Q: The target is the S subunit of a Lactobacillus type I restriction enzyme, and the binder is a 65-residue miniprotein.

Target: MKYRSIGEICTKITDYVANGSFKSLKENVIYTNESQGYAVLIRLTDYRNNFKGPFQYINKAGYQFLKKTKLYGGEIIISNVGTHLGTTFKAPQLDKPMSLGPNAIVIDTKYNNDYYYYFLSSPSGQDLMKTIVSGSAQPKFNKTAFKRLLVPVPPLEEQERIANIFLQIDKKIALNVQINENLLALAETIFKKYFPNVNSGKEKIGSYMANFDKFRRPIANRKRLAIQGKYRYIGAAAVNDYIDKYNFDGIYLLLGEDGSVEDKDGYPVLQYVFGKFWPNNHVHVLQGKHVSTEWLYLFFRQKKVSTIITGAVQQKISQKNLNSLTVKIPAKDELVKFDQIIQPLFTKIRANETENMELAEIKQVLFSQFFDNHREVR

Starting binder: SKLERALEFIKEAGLDPEKYRKELKKMFDFLKKNPPYFYYYGFPGYPPEPYLRQIRRNLREFRRR

Structure prediction before any mutation:
């Protein structure tokens, strides 16, 4: 394997501060709101929120001042400051002009850029960048040290073939995410069409939920360190840990009980889960009763819960208050027709999520195969 | 299987999958024996970072052996 420095393989290595002094940047790069913005400053934060905004905007003069860091889409960007340094991503395609924000490096190579994007993204590339990190309060690395890092340079045709493996995996993962977004949006649309008056009834949703909270068995963090394994330990808003046992197996709806009880728009914090898991005591564990669990999930996705949240300091949705939410329950034959339509959608959603887990594992194995510097394997 | 799916990606990229079959099989077998197998439930979304971190840790352990 031939190795060369990043400085030798790149035609461009630059960053925000290459455009001028701190004073000059402060005077010339003027932040605006969206309506007055000419261009977007692309940041690690934007990558981490899937480029869905909100963005940081600048005026036209600021964009023109940032001569060295204009972005057109697809450029390799590496974060080099902060707790997430080494994070490697591609510049997006946006409807506005773009420039690179601070705390990141943009590069262009004279070889296959996708190959080096995947190399730097891989554990081997991440480990390589860790060797040049400095600072205790805010970890960082500079361009000079980065340029000296030695990277593999296989023949160009091999670079293209290896990069194409990862491009096709990522394409499939992204397609499955998009399909699932569309399937959920479709299910929501069908729900609203079938049940336009669902919030205006006199019945209580508690009669249409099975609650499994009494089977929760919380495990202290210290104990979980000793029993790590393959099953999700699920908290109010996310998977918190992975342990060696489970006490639930099936399709469930988890609804935040305390800690994280509502999102920014007033909707409950929901997790639609399937398979084997272990919930903590900060989520309600639910299934549909006389309605499907998927019907219940779609109901709660459009039901604001602000009026049933209690507590001044520590917010909570009690079982009693959750059960008290009013609903207009559809006729049974409407529920059957609805389920016949939406159950195939959720079957596909679950299959796509399972496939994406497998594709992610395949990607990690192939990173090891193609980018790990290893001796002969027996 | 995950192995056959990985080999399919390799073949479609124009590489000989048989050159990689033996080592890939060892890696997938090691992961099956040594760690977490998780179902992804972030909807819509990507696989969760703690899952990916555990896979990376186990592949590092495989490489040390």
């Amino acid at each position: 394997m031939k190795y060369r420095s990043i400085g030798e393989i790149c035609t461009k290595i630059t960053d925000y501060v290459a455009n001028g002094s701190f004073k000059s940047l402060k005077e010339n790069v003027i932040y605006t709101n969206e309506s007055q913005g000419y261009a977007v400053l692309i940041r690690l934060t934007d990558y981490r929120n899937n480029f869905k905004g909100p963005f940081q905007y600048i005026n036209k003069a600021g964009y023109q001042f940032l001569k060295k860091t204009k972005l057109y889409g697809g450029e390799i960007i590496i974060s080099n400051v902060g707790t997430h340094l080494g994070t490697t991503f591609k510049a997006p395609q946006l409807d506005k002009p773009m420039s690179l924000g601070p705390n990141a490096i943009v590069i262009d190579t004279k070889y296959n850029n996708d190959y080096y994007y995947y190399f730097l993204s891989s554990p081997s590339g991440q480990d390589l960048m860790k060797t040049i990190v400095s600072g205790s309060a805010q970890p960082k690395f500079n361009k000079t040290a980065f340029k000296r890092l030695l990277v593999p340079v296989p023949p160009l045709e091999e670079q293209e073939r290896i990069a194409n493996i990862f491009l096709q995996i990522d394409k499939k993962i992204a397609l499955n995410v998009q399909i699932n977004e569309n399937l959920l949006a479709l299910a929501e649309t069908i729900f609203k069409k079938y049940f336009p008056n669902v919030n205006s009834g006199k019945e209580k949703i508690g009669s249409y939920m099975a609650n499994f909270d009494k089977f929760r068995r919380p495990i202290a963090n210290r104990k979980r360190l000793a029993i790590q394994g393959k099953y999700r330990y699920i908290g109010a808003a996310a998977v918190n840990d992975y342990i060696d046992k489970y006490n639930f197996d099936g399709i469930y709806l988890l609804l935040g009980e305390d800690g994280s009880v509502e999102d920014k728009d007033g909707y409950p914090v929901l997790q639609y889960v399937f398979g084997k898991f272990w919930p903590n005591n900060h989520v309600h564990v639910l299934q549909g009763k006389h309605v499907s669990t998927e019907w219940l999930y779609l109901f709660f996705r459009q039901k604001k819960v602000s009026t049933i949240i209690t507590g001044a300091v520590q917010q909570k949705i009690s079982q009693k208050n959750l059960n008290s939410l009013t609903v207009k329950i559809p006729a049974k034959d409407e529920l059957v027709k609805f389920d016949q339509i939406i159950q195939p959608l959720f079957t596909k959603i679950r299959a796509n999520e399972t496939e994406n887990m497998e594709l992610a594992e395949i990607k990690q194995v192939l990173f090891s195969q193609f980018f790990d510097n290893h001796r002969e394997v027996r | 299987s995950k192995l056959e799916r990985a080999l399919e990606f390799i073949k479609e990229a124009g590489l000989d999958p048989e050159k990689y079959r033996k080592e890939l099989k060892k890696m997938f077998d090691f992961l099956k024996k040594n760690p977490p197998y998780f179902y992804y439930y972030g909807f819509p979304g990507y696989p969760p970072e703690p899952y990916l971190r555990q896979i990376r840790r186990n592949l590092r352990e495989f490489r040390r052996r």

How does this design sit?

A: The structures and binding effects here are all computed, not observed. Three binder helices gather around the target helix spanning E355 to F370, while a long aromatic loop between helices 2 and 3 reaches toward target K230 and L184. This design is the current lead, and all mutations are in the binder.

Q: Is it true that Y20S in helix 2 and Y37Q in the loop leave binding unaffected?

A: Yes, predicted binding is essentially unaffected. Serine keeps the tyrosine's contact with target Q369 but loses F370. Glutamine stays against target K230 and adds Y231. Losses and gains may cancel, and neither mutation is kept.

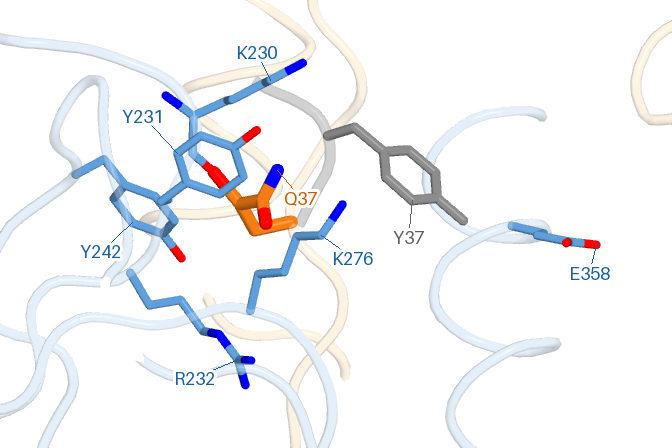
Y37Q, with the old side chain gray, the new one orange, and target residues including K230 and Y231 blue. Dashes in these pictures mark polar contacts in a single prediction; a bond that most other predictions lack is treated as absent in the text.

Q: Do F38A in the loop and L59Y in helix 3 weaken the interaction?

A: Yes, the modelled interaction weakens, so the current lead stays. F38 rests against target K230, whereas alanine only grazes M357. Tyrosine trades leucine's packing against target Q364 and V365 for a hydrogen bond to S368, which may not repay the lost nonpolar contact.

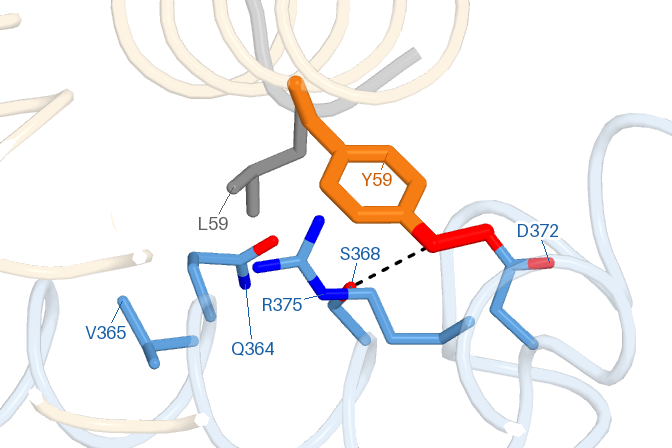
L59Y beside target Q364, V365 and S368.

Q: I'm deciding whether to order M27I with L31K, both in helix 2. Does that design bind better or worse than the current lead?

A: Worse; predicted binding drops, and the pair is discarded. Isoleucine keeps target V365 but loses methionine's reach to Q369. Lysine lies against target E361, as leucine does, without forming a salt bridge. The binder shifts, and its F43 leaves target L184.

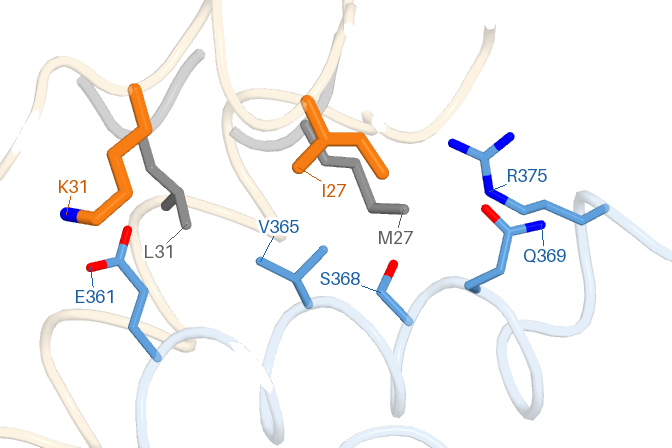
M27I and L31K with target E361, V365 and Q369.

Q: Can you tell me whether Y41P in the loop and L52I in helix 3 improve affinity?

A: Yes, predicted affinity improves, and this becomes the current lead. Proline gives up target F274 and only brushes Y272, while isoleucine keeps target Q364 but loses A360. The gains lie elsewhere: binder Y46 and P47 reach target A174 and N356, and binder R56 hydrogen-bonds to the backbone of target S121. Proline's restricted backbone may set the loop's shape, though neither mutation is tested alone.

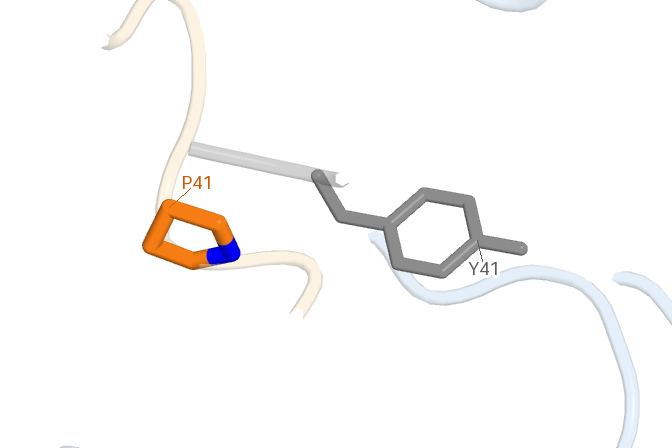
Y41P, with the old binder overlaid on the new pose.

Q: Would the loop mutations F43Y, P44N and P47Y leave binding unchanged?

A: No, computed binding drops, so they are not kept. F43 nestles among target N180, L184, Y297 and I349, but tyrosine finds no lasting contact. Position 44 leaves target N180 and E181, only skimming V177. Y47 gains a hydrogen bond to the backbone of target N356 but loses M357. Vacating the largely hydrophobic L184 patch is a plausible cost.

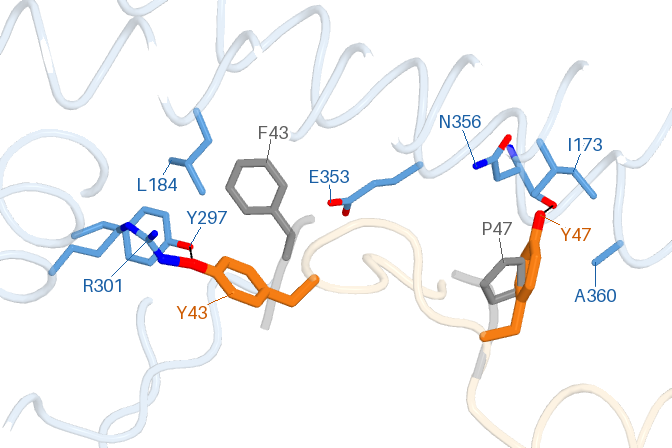
F43Y and P47Y with target L184, Y297, N356 and A360.

Q: Do F28L and L31E in helix 2, with I55Y in helix 3, weaken the interaction?

A: Yes, it is predicted to weaken, and the current lead stands. The smaller L28 keeps target V365 but loses I362. Position 31 moves from target E361 to V365, perhaps through repulsion between glutamates. Y55 loses isoleucine's contact with target E361 and hardly reaches Q364. The whole binder also shifts.

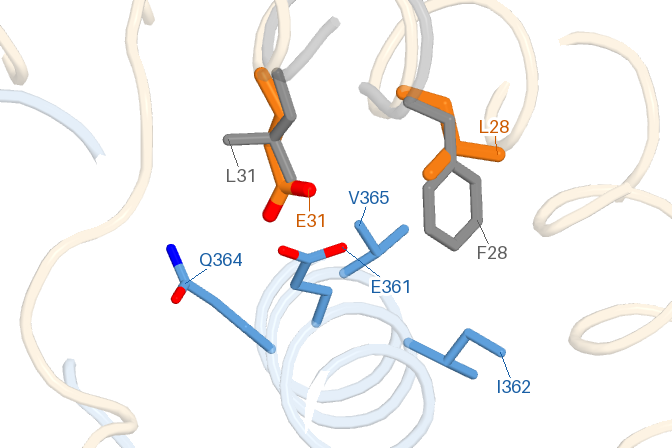
L31E and F28L near target E361, I362 and V365.

Q: Is a design with K2L in helix 1 and I55R a better or worse one to order?

A: Far worse; predicted binding drops sharply, and both are dropped. Leucine keeps lysine's neighbours, target E358, E361 and I362, but cannot make its salt bridge to E361. Arginine abandons target E361 and Q364 for a hydrogen bond to the G229 backbone. The binder moves, and its L31 loses target E361 too, suggesting that this glutamate is an anchor.

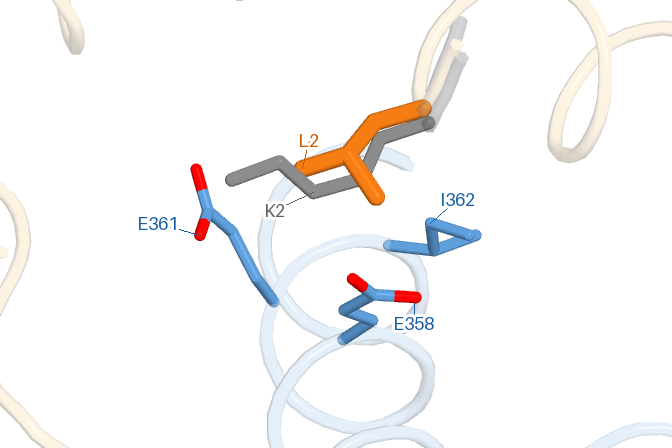
K2L with target E358, E361 and I362.

Q: Do Y37K and P44F in the loop, with P50A in helix 3, improve affinity?

A: Yes, computed affinity improves, and all three are carried forward. P44 lies by target N180 and E181, whereas phenylalanine reaches L184, Y297 and I349, taking over from binder F43. K37 loses tyrosine's hydrogen bond to target G229, and positions 37 and 50 both release target Y242. The ring may fit the hydrophobic patch better from position 44, but its contribution is not isolated.

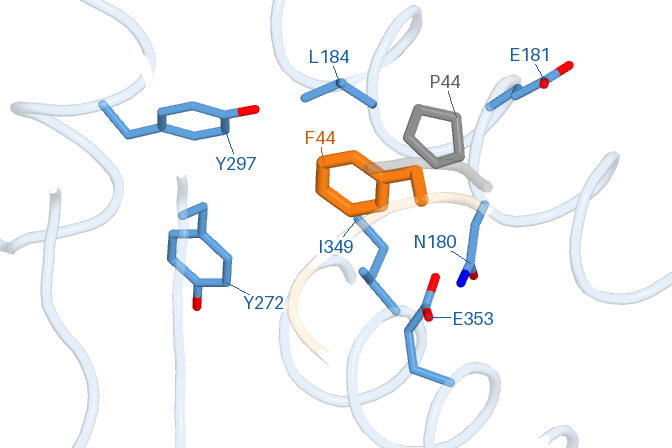
P44F among target L184, Y297 and I349.

Q: Does M27A together with F44N weaken the interaction?

A: Yes, the predicted interaction weakens, so neither is kept. Alanine loses target Q369 and scarcely reaches V365. N44 leaves the hydrophobic patch and makes a backbone hydrogen bond to target E353. Binder F43 returns to target Y297 and I349, apparently without making up for the two lost nonpolar side chains.

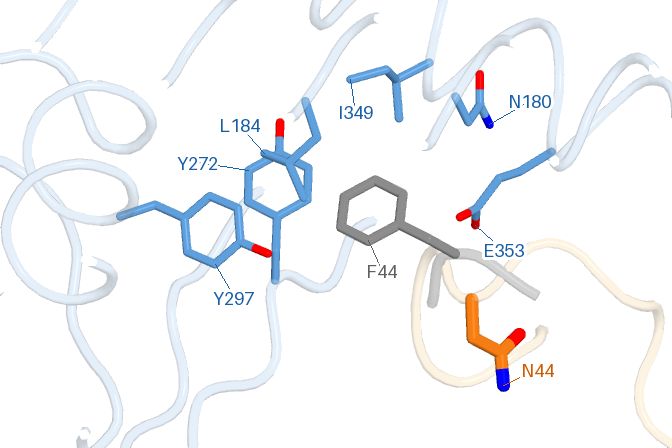
F44N with target L184, Y297, I349 and E353.

Q: Suppose I order F38W with I55A. Is binding better or worse?

A: Worse; modelled binding drops, and the current lead remains. F38 only grazes target K230, while W38 meets target M357 and makes a backbone hydrogen bond to Y242. Alanine keeps target Q364 but loses E361. Every replacement of I55 loses that contact and fares worse, although always alongside other mutations.

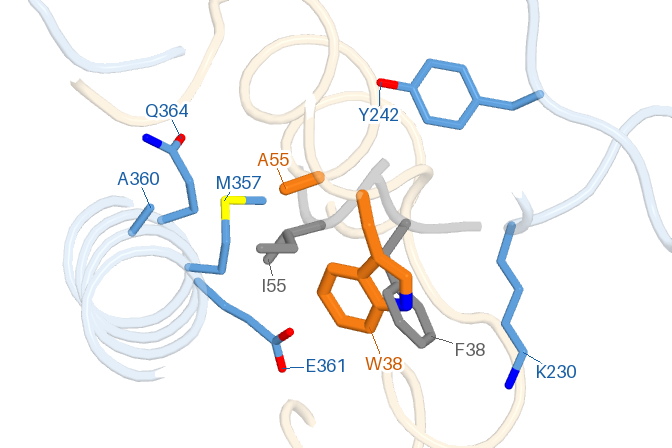
F38W and I55A with target Y242, M357, E361 and Q364.

Q: Does affinity improve with F9Y in helix 1, Y46R in the loop and F62I in helix 3?

A: No, predicted affinity falls steeply, and the design is set aside. Y9 retains phenylalanine's contacts with target Q168, I169 and L359, and position 62 has no stable target contact either way. Y46 covers target N50, I173, A174 and V177, all lost with arginine. That mostly nonpolar surface probably prefers a ring to a charge, though the other mutations may contribute.

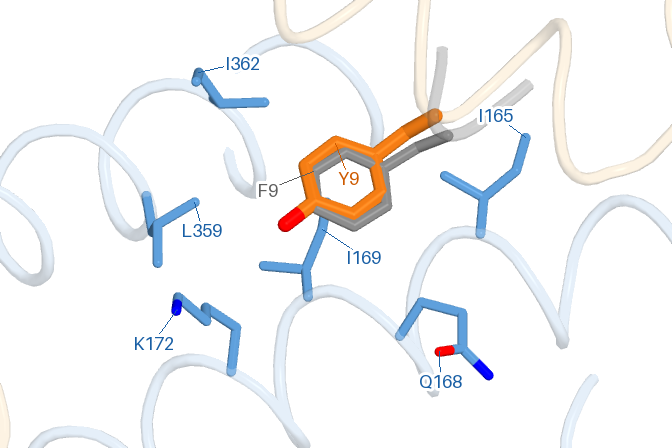
F9Y beside target Q168, I169 and L359.

Q: Is it true that Q54S and N58R in helix 3 leave binding unaffected?

A: No, predicted binding rises, making this the current lead. Neither position holds a target contact before or after. Binder F38 newly settles against target Y242, but the contacts do not clearly explain the gain.

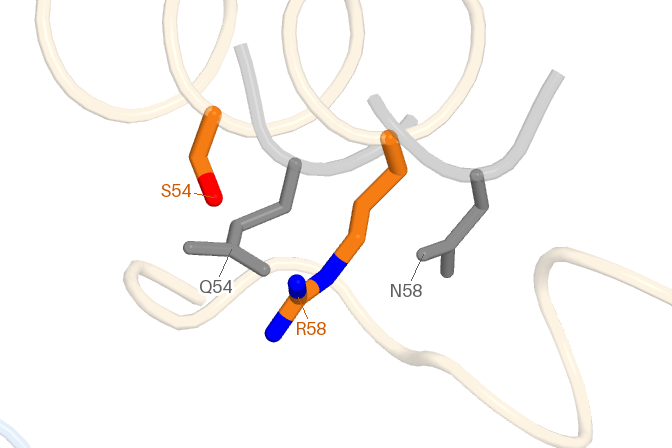
Q54S and N58R on the binder.

Q: Do L24P in helix 2, with R56M and R64I in helix 3, weaken the interaction?

A: Yes, the computed interaction weakens greatly, and none is kept. Proline loses leucine's contacts with target L366 and Q369 and, lacking a backbone NH, may disrupt the helix. Methionine loses target P123 and arginine's hydrogen bonds to target S121 and Q364. Position 64 stays off the interface, and the binder changes position.

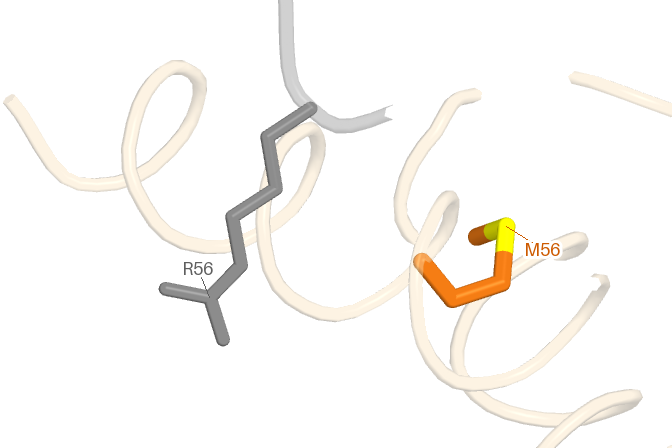
R56M, with the old binder overlaid on the new pose.

Q: If I order A13G in helix 1 with F43Y, should I expect better or worse binding?

A: Neither; it is predicted to be about the same, so the current lead is unchanged. Glycine loosens alanine's contact with target I165, which binder I10 picks up. Position 43 exchanges packing against target V239 for a backbone hydrogen bond to E353. F43Y may be tolerated here because binder F44 now fills the hydrophobic patch.

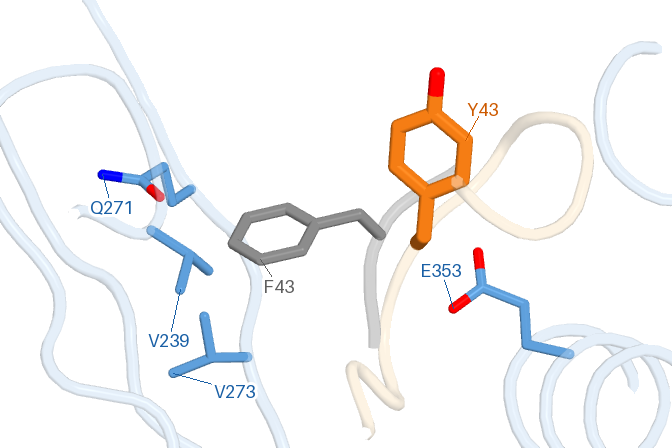
F43Y with target V239 and E353.

Q: Which design is best overall?

A: The one carrying Y37K, Y41P, P44F, P50A, L52I, Q54S and N58R, which is predicted to bind far better than the start.

Its sequence: SKLERALEFIKEAGLDPEKYRKELKKMFDFLKKNPPKFYYPGFFGYPPEAYIRSIRRRLREFRRR

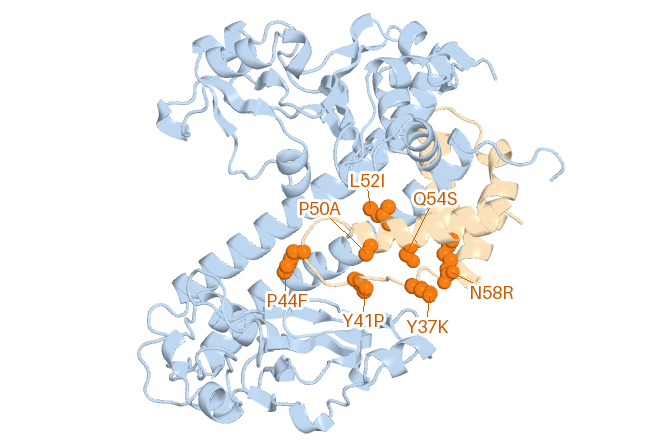
The final complex, with the target pale blue, the binder pale orange, and side chains that differ from the start as orange spheres.

Q: What does this target want from a binder?

A: The predictions favor nonpolar side chains at binder positions 24, 27, 28, 31, 55 and 59, lining the target helix from E361 to Q369. In the loop they favor aromatic rings, with F44 on target L184 and I349, and Y46 on target I173, A174 and V177. Around these, the best design keeps a salt bridge from binder K2 to target E361 and hydrogen bonds from binder R56 to target S121 and Q364.

Binder positions 13, 20 and 37 appear more forgiving, as does 43 once F44 is present. The predictions disfavor shrinking or charging the nonpolar face, putting proline in helix 2, and making 44 or 46 polar, and a new hydrogen bond seldom seems to repay lost packing. Because the mutations come in groups, each preference remains an inference.